# Antibody Fv variants against a bacterial UPF0033 domain-containing protein

The target is a bacterial UPF0033 domain-containing protein: MADKTLDVCGEVCPMPVLRTKRALEEMKAGKTLEVIVDYPPSKENVRRLALSEGNEVLEVKEEGNLIKILIRKR

The starting Fv, numbered sequentially along each chain, is: VH: QVQLVQSGAEVKKPGASVKVSCKAFGYTFTYYHIHWVRQAPGQGLEWVGWILGLSGKTNYAQKFQGRVTMTRDTSISTAYMELSRLRSDDTAVYYCARRNSPGSGLAIWGQGTMVTVSS VL: DIQMTQSPSSVSASVGDRVTIACRASESVSNYLNWYQQRPGKAPQLLIYAASTLQSGVPSRFSGSGSGTDFTLTINSLQPEDFATYYCQQRYSYPFTFGGGTKLEIK

A model of the two together, with the target as the first chain:
């Protein structure tokens, strides 16, 4: 289970990325964030943001129409 | 097996409200959006909005903002669309529909609910 | 809102004909473009998504092409069951607008 969940379904660029960045900034190293998106371009943008800031992307999984991105803060 | 079944036809007067239901069968309701699309007699299709089964989060076309409310009851796998302050040009068949995957279109449709608004 | 303009609004054709229906977006929608078929009195049915991907169970005589603003649906060798109304829909930005429809009638 992730330490924090962020649902950005229905949000358009740049909001999924900006909200993910803000959430990670508020977290301690080693904690996990699950970001839920419903739009494939948001998935790629969130993944790129997480990696570019030195975090790990542990998992990207699809459940129905939801895409869940599990990120570990570094 | 995946199926969406809607409530029956409604006749309403101008100024009233209508609430249409859409019951889902054969899949995990919370993992999908339910979209609402309407079609006035002899006219084309119009997207109204969606509701996400998991969170109840909604997205409405601006045209309906302030008059439409979408809700759901996860315990019975049912989505609802309520349209208030009805006008004669709200007369339409209202469909609920679902995508099969994040990248696809609306593959599963309910049978439609005719809403007639007349004085 | 992104406007979707379909042309023609109606077309008459015979069984066996090849028909092309156009859909133009008022701004780029990348490949986020769906096509639907609607027979009289029935709910719409998804034919094509992502501009060119055939939905499962749709006959191969249907094909889609295009990206950005200009899209086409092509029906090769029309069958009697293909006489219906066809709609495009963009799924790039909210609201997810439909084209006005193209009615395909028997000549």
């Amino acid at each position: 289970m992730a330490d924090k969940t962020l649902d950005v379904c229905g949000e358009v660029c740049p909001m999924p990325v900006l909200r993910t960045k803000r959430a990670l900034e508020e977290m301690k190293a080693g904690k996990t964030l699950e970001v839920i998106v419903d739009y494939p371009p948001s998935k790629e943008n969130v993944r790129r943001l997480a990696l570019s800031e030195g975090n790990e992307v542990l998992e990207v999984k699809e459940e129905g129409n939801l895409i869940k991105i599990l990120i570990r803060k570094r | 097996q995946v199926q969406l079944v809607q409530s029956g036809a409604e006749v309403k007067k101008p100024g009233a409200s209508v609430k249409v239901s859409c019951k889902a069968f054969g899949y995990t309701f919370t993992y999908y959006h339910i979209h609402w699309v309407r079609q006035a007699p002899g006219q084309g299709l119009e997207w109204v909005g969606w509701i996400l089964g998991l969170s109840g989060k909604t997205n409405y076309a601006q045209k309906f903002q302030g008059r439409v409310t979408m809700t759901r009851d996860t315990s019975i796998s049912t989505a609802y669309m309520e349209l208030s302050r009805l006008r004669s040009d709200d007369t339409a068949v209202y469909y609920c529909a679902r995508r099969n995957s994040p990248g696809s279109g609306l593959a599963i449709w309910g049978q439609g609910t005719m809403v007639t608004v007349s004085s | 809102d992104i406007q979707m303009t379909q042309s023609p609004s109606s077309v008459s054709a015979s069984v066996g004909d090849r028909v092309t229906i156009a859909c133009r977006a008022s701004e780029s929608v990348s490949n986020y473009l769906n096509w639907y078929q609607q027979r009289p009195g029935k709910a719409p049915q998804l034919l094509i998504y992502a501009a060119s991907t055939l939905q499962s169970g749709v006959p191969s005589r249907f094909s889609g092409s295009g990206s950005g603003t200009d899209f086409t649906l092509t029906i090769n060798s029309l069958q009697p069951e293909d006489f219906a109304t066809y709609y495009c829909q963009q799924r790039y930005s909210y609201p997810f607008t439909f084209g006005g429809g193209t009615k395909l009638e028997i000549k």

Structures and effects on binding alike come from computer predictions of the interface, with nothing measured.

## Trial 1: Heavy-chain position 32

Changing heavy-chain Tyr32 to Asn in CDR-H1 gives a predicted loss. A small polar amide replaces an aromatic ring, but neither design can be placed reliably on the target, so contacts cannot explain the result. The starting design remains the parent.

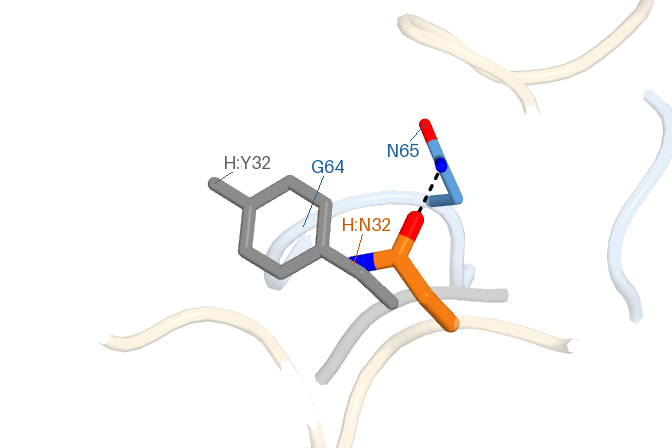
Heavy-chain Tyr32 to Asn, with the old side chain in gray, the new one in orange, and target Gly64 and Asn65 in blue. Each close-up shows one of several predicted models, with close polar atoms joined by dashes; only those that persist from model to model count as bonds in the text.

## Trial 2: Heavy-chain position 55

Heavy-chain Ser55 to Asp, in CDR-H2, ranks lower than the parent. The substitution adds a negative charge to the loop. With the binding geometry uncertain both before and after, the loss cannot be traced to a particular target residue, and serine stays.

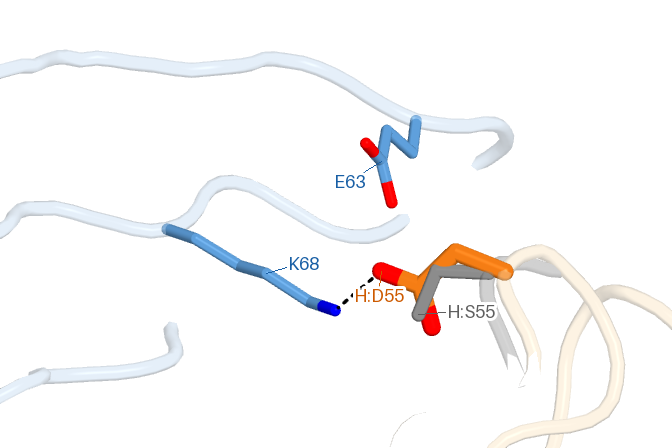
Heavy-chain Ser55 to Asp with target Glu63 and Lys68, the old binder overlaid on the new pose.

## Trial 3: Heavy-chain position 31

In CDR-H1, heavy-chain Tyr31 to Asn brings a large predicted gain and becomes the new parent. Where the previous design has no dependable placement, this one settles onto the target: Asn31 rests against target Glu63, and its backbone hydrogen bonds to that of target Asn65. A plausible reading is that the broad, rigid tyrosine ring hinders the close approach this backbone pairing requires.

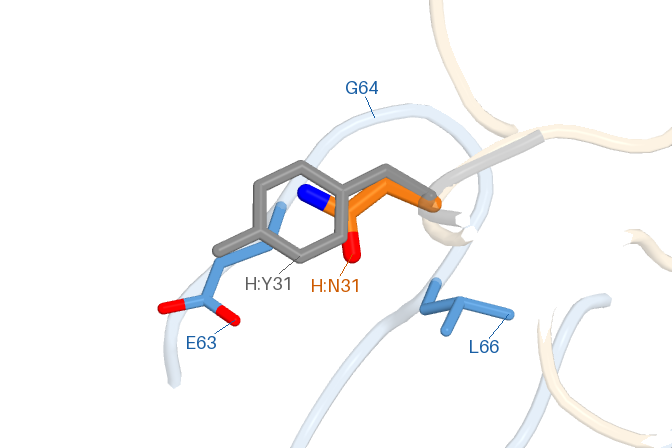
Heavy-chain Tyr31 to Asn beside target Glu63, Gly64 and Leu66.

## Trial 4: Light-chain position 94

Light-chain Tyr94 to Gly, in CDR-L3, is predicted to be harmless, ranking about level with the parent. The tyrosine only grazes target Gly10 and Val12, and glycine makes no consistent contact. Losing an entire ring at so little cost suggests that it contributes little in this parent. The substitution is not carried forward.

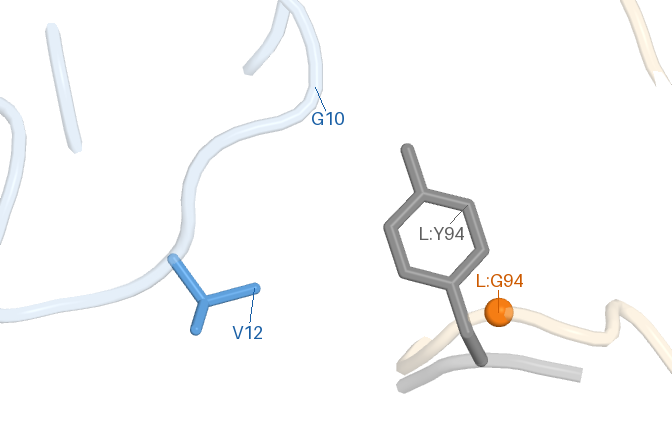
Light-chain Tyr94 to Gly near target Gly10 and Val12.

## Trial 5: Heavy-chain position 32

Heavy-chain Tyr32 to Thr is predicted to diminish binding sharply. In the parent, the tyrosine lies against Gly64 and Asn65 in a target loop; with threonine, the complex no longer has a well-defined arrangement. Glycine leaves the target backbone accessible to a flat ring, and a short, branched side chain probably cannot cover the same surface. Tyrosine is retained.

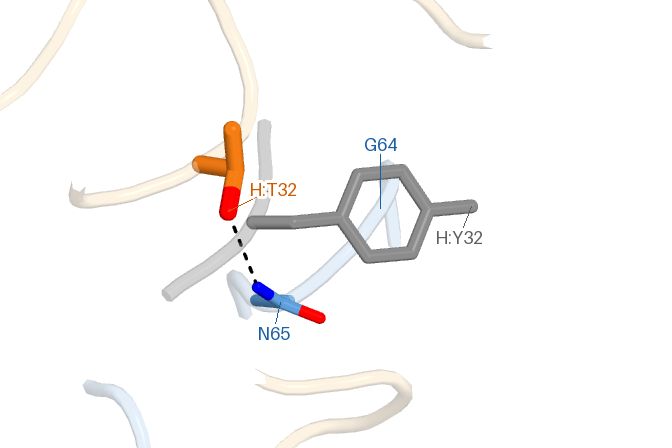
Heavy-chain Tyr32 to Thr alongside target Gly64 and Asn65.

## Trial 6: Heavy-chain position 100

The CDR-H3 substitution of heavy-chain Asn100 to Leu ranks far lower and is dropped. The asparagine merely brushes target Gly64 and Asn65, yet the leucine variant cannot be positioned with confidence. Such light contact does not account for so large a loss. Asparagine may help shape CDR-H3, since it can form local hydrogen bonds and adopt backbone angles that suit leucine poorly.

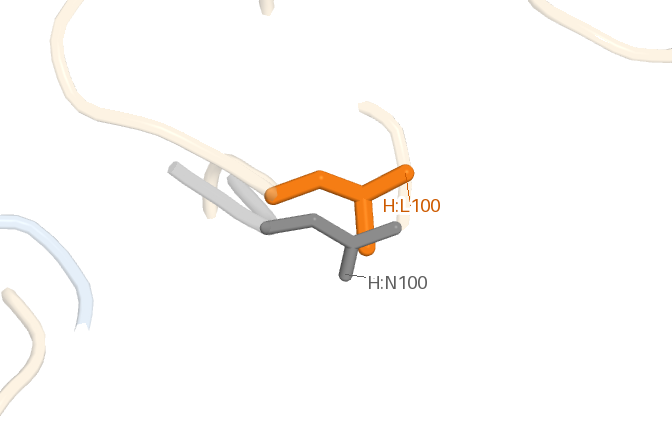
Heavy-chain Asn100 to Leu, with no target residue near enough to be drawn.

## Trial 7: Heavy-chain position 103

Heavy-chain Gly103 to Tyr, also in CDR-H3, outperforms the parent in silico by a wide margin. Glycine makes only glancing contact with target Pro40. Tyrosine packs against target Pro40 and Glu62 and hydrogen bonds to target Lys43 and Glu62.

This mixed patch appears well matched to tyrosine, whose ring can cover nonpolar carbon while its hydroxyl can both donate and accept hydrogen bonds. Neighbouring heavy-chain Pro102 loses its own contact with target Pro40, apparently an affordable cost. The variant, carrying Asn31 and Tyr103, becomes the parent.

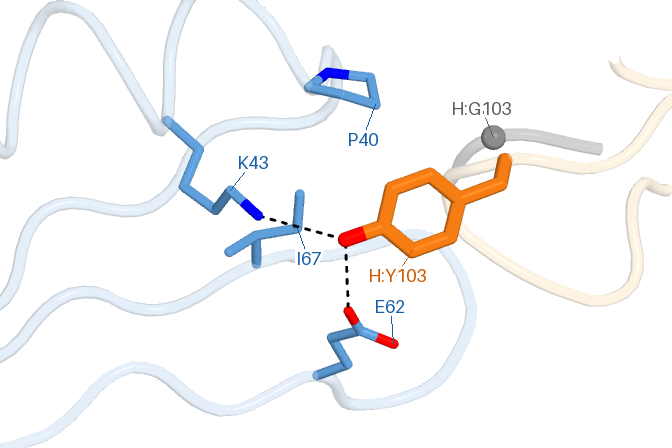
Heavy-chain Gly103 to Tyr among target Pro40, Lys43, Glu62 and Ile67.

## Trial 8: Heavy-chain position 103

Taking heavy-chain Tyr103 to Asn is predicted to be harmful. Asparagine scarcely reaches target Pro40 and keeps neither the packing against target Glu62 nor the hydrogen bonds to target Lys43 and Glu62. Polarity alone seems insufficient without the length and surface of the ring. The parent keeps Tyr103.

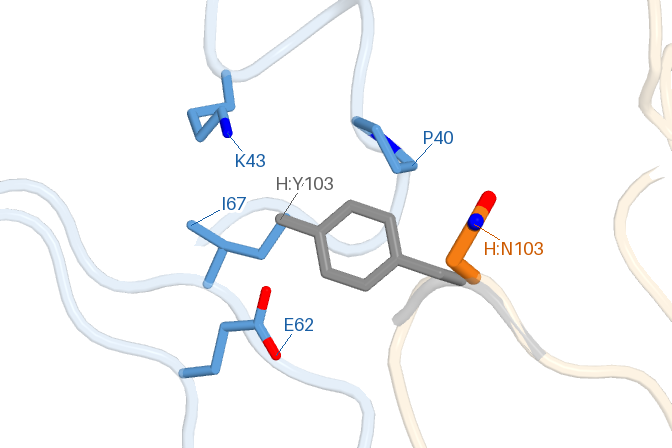
Heavy-chain Tyr103 to Asn with target Pro40, Lys43, Glu62 and Ile67.

## Trial 9: Heavy-chain position 52

In CDR-H2, heavy-chain Leu52 to Phe produces a large predicted loss. Leucine sits against target Cys9 and Leu66, whereas phenylalanine retains only Leu66. The effects spread: heavy-chain Lys57 loses its salt bridge to target Asp7 and its hydrogen bond to that residue's backbone, and heavy-chain Asn31 comes away from target Glu63. Both side chains are hydrophobic, so the likely problem is shape, with the larger ring displacing its surroundings. Leucine stays.

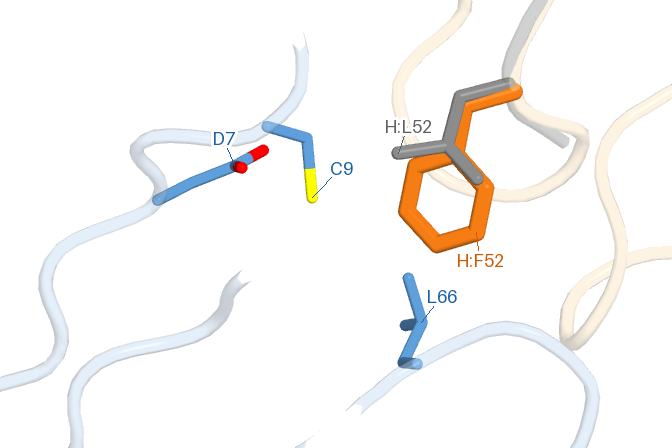
Heavy-chain Leu52 to Phe beside target Asp7, Cys9 and Leu66.

## Trial 10: Heavy-chain position 31

Heavy-chain Asn31 to Arg leaves the ranking essentially unchanged. Like asparagine, arginine contacts target Glu63 and pairs its backbone with that of target Asn65. Its positive charge brings no evident benefit despite the nearby glutamate. The position seems to accept a short or a long, flexible polar side chain provided the backbone pairing survives. Asn31 remains in the parent.

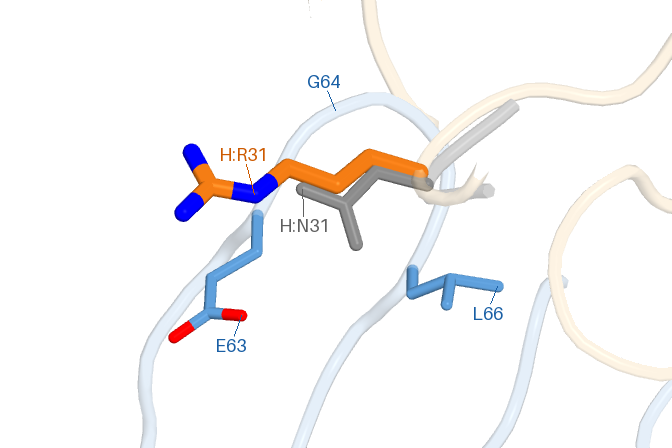
Heavy-chain Asn31 to Arg near target Glu63, Gly64 and Leu66.

## Trial 11: Light-chain position 32

Light-chain Tyr32 to Met, in CDR-L1, is predicted to boost binding. The tyrosine lies against target Pro40 and Pro41 at the start of a helix; methionine keeps Pro41 and exchanges Pro40 for target Tyr39. Its flexible, sulfur-containing side chain may fit the adjoining aromatic and proline rings more closely than a rigid ring can. Met32 joins heavy-chain Asn31 and Tyr103 in the new parent.

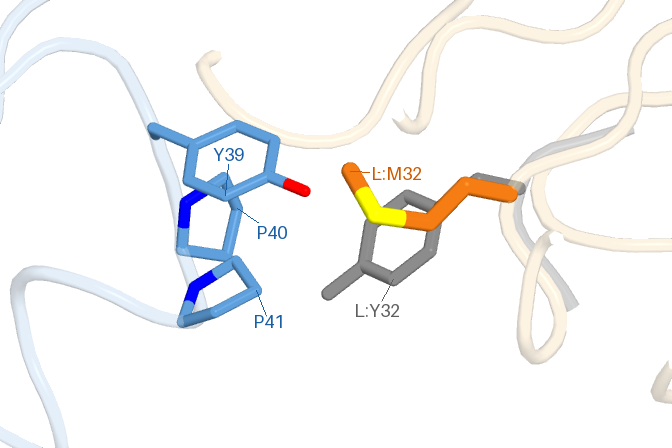
Light-chain Tyr32 to Met alongside target Tyr39, Pro40 and Pro41.

## Trial 12: Heavy-chain position 32

Heavy-chain Tyr32 to Gly underperforms in silico and is set aside. Packing against target Gly64 and Asn65 gives way to faint contact with Asn65 and Leu66. Adjacent heavy-chain His33 also loses its side-chain and backbone hydrogen bonds to target Asn65, suggesting that the ring helps align its neighbour. A new hydrogen bond from light-chain Arg91 to the backbone of target Asp38 does not make up the difference.

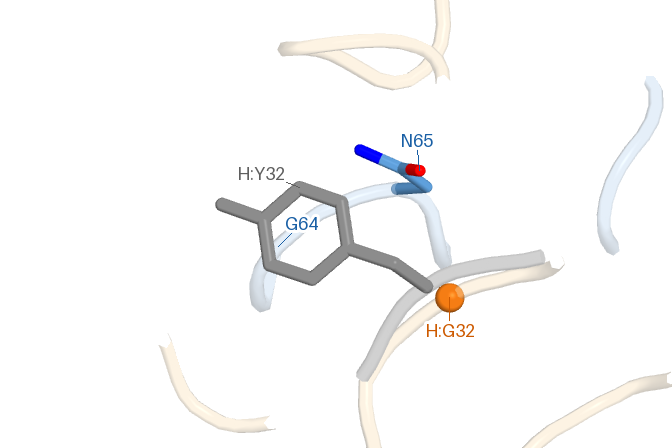
Heavy-chain Tyr32 to Gly with target Gly64 and Asn65.

## Trial 13: Light-chain position 92

With light-chain Tyr92 to Leu in CDR-L3, the design ranks lower. Either residue hydrogen bonds through its backbone to target Tyr39, so the contacts leave the loss unexplained. The ring might support the antibody's own loop structure. The parent is unchanged.

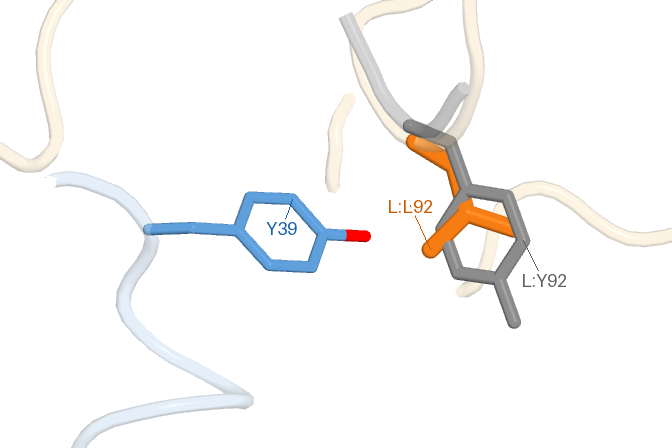
Light-chain Tyr92 to Leu next to target Tyr39.

## Trial 14: Heavy-chain position 32

Changing heavy-chain Tyr32 to Glu is predicted to be very harmful. Glutamate touches target Asn65 and hydrogen bonds to it, but leaves target Gly64 uncovered. Heavy-chain His33 again loses its hydrogen bonds to Asn65, and light-chain Tyr94 parts from target Val12.

New contacts do appear: heavy-chain Asn31 meets target Leu66, heavy-chain Tyr103 meets target Ile67, and heavy-chain Arg99 gains a hydrogen bond to the target Asn65 backbone. They seem a poor exchange for the arrangement the ring supports, and a negative charge close to this acidic stretch of the target may add to the cost. Tyr32 is kept.

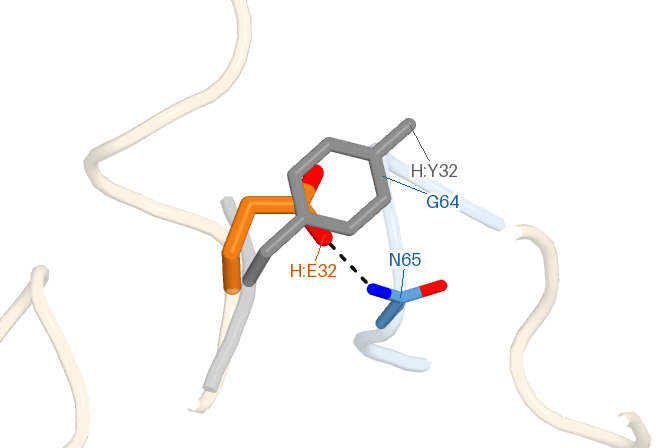
Heavy-chain Tyr32 to Glu beside target Gly64 and Asn65.

## Trial 15: Heavy-chain position 102

Heavy-chain Pro102 to Val, in CDR-H3, makes little difference to predicted binding. Both residues pack against target Asn65 and Ile67. Valine gives up target Glu62 and picks up target Asp38 and Pro40, while heavy-chain Ser101 loses its backbone hydrogen bond to Asn65. The changes appear to offset one another, and the parent retains proline.

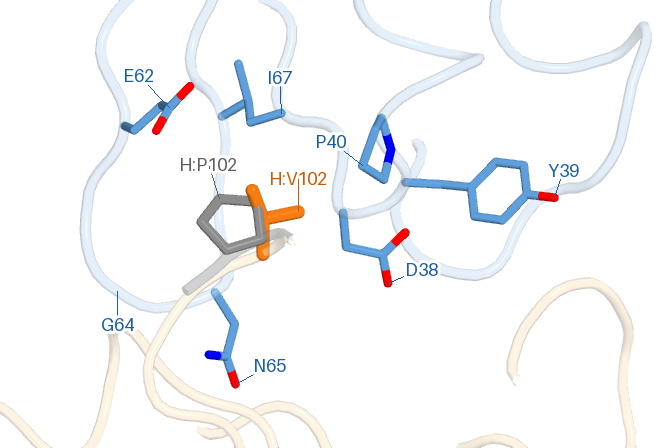
Heavy-chain Pro102 to Val among target Asp38, Tyr39, Pro40, Glu62, Gly64, Asn65 and Ile67.

## Trial 16: Heavy-chain position 52

Heavy-chain Leu52 to Arg is a predicted loss and is not adopted. Arginine keeps target Cys9, leaves target Leu66, and reaches target Asp7 to form a salt bridge. However, heavy-chain Lys57 loses its own salt bridge and hydrogen bond to Asp7, so the new charge pair effectively replaces an existing one.

Heavy-chain His33 gains contact with target Cys9 but loses a hydrogen bond to target Asn65, while light-chain Arg91 gains one to the target Asp38 backbone. As with phenylalanine, a larger residue seems unable to span Cys9 and Leu66 while leaving Lys57 undisturbed.

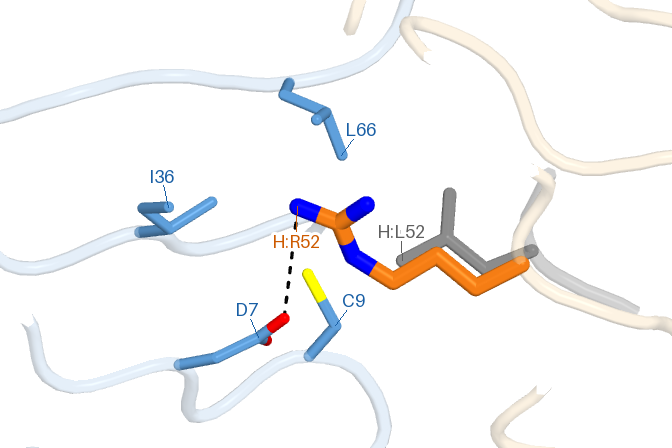
Heavy-chain Leu52 to Arg with target Asp7, Cys9, Ile36 and Leu66.

## The highest-ranked design

The best design is the parent established in trial 11, combining heavy-chain Tyr31 to Asn, heavy-chain Gly103 to Tyr and light-chain Tyr32 to Met. It ranks far higher than the start and has a confidently predicted interface.

Its sequence is: VH: QVQLVQSGAEVKKPGASVKVSCKAFGYTFTNYHIHWVRQAPGQGLEWVGWILGLSGKTNYAQKFQGRVTMTRDTSISTAYMELSRLRSDDTAVYYCARRNSPYSGLAIWGQGTMVTVSS VL: DIQMTQSPSSVSASVGDRVTIACRASESVSNMLNWYQQRPGKAPQLLIYAASTLQSGVPSRFSGSGSGTDFTLTINSLQPEDFATYYCQQRYSYPFTFGGGTKLEIK

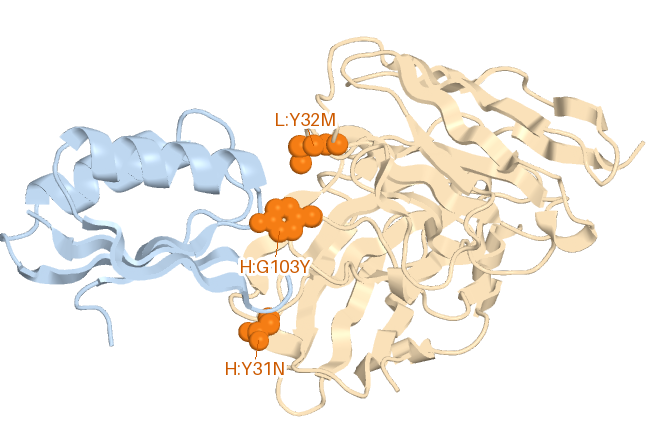
The whole final complex, with the target in pale blue, the binder in pale orange, and side chains that differ from the start as orange spheres.

## What this target wants from a binder

The predictions favor a close fit around the target's Gly64 and Asn65 loop, where heavy-chain Asn31, His33, Arg99 and Ser101 all hydrogen bond through their backbones to Asn65. The His33 side chain also bonds to target Asp38 and Asn65. Heavy-chain position 31 does about equally well with Asn or Arg, while position 32 prefers the tyrosine ring to Asn, Thr, Gly or Glu.

Near the helix beginning at target Pro40, they favor a long, hydroxyl-bearing aromatic at heavy-chain position 103 to reach target Lys43 and Glu62, and flexible, nonpolar methionine at light-chain position 32. Compact, nonpolar Pro or Val serves at heavy-chain position 102.

At target Cys9 and Leu66, the preferred partner is a medium-sized aliphatic residue, heavy-chain Leu52, with heavy-chain Trp50 covering target Gly10 and heavy-chain Lys57 forming salt bridges to target Asp7 and Glu11. Lys57 also lies close to the like charge of target Arg19; neither it nor Trp50 is tested by substitution.

The predictions argue against tyrosine at heavy-chain position 31, bulkier residues at 52 and short ones at 103, and against new contacts that displace established hydrogen bonds. Sparse side-chain contact is also no guarantee that a position is free to change: light-chain Tyr94 tolerates glycine in the parent tested, but heavy-chain Asn100 and light-chain Tyr92 both rank lower as leucine.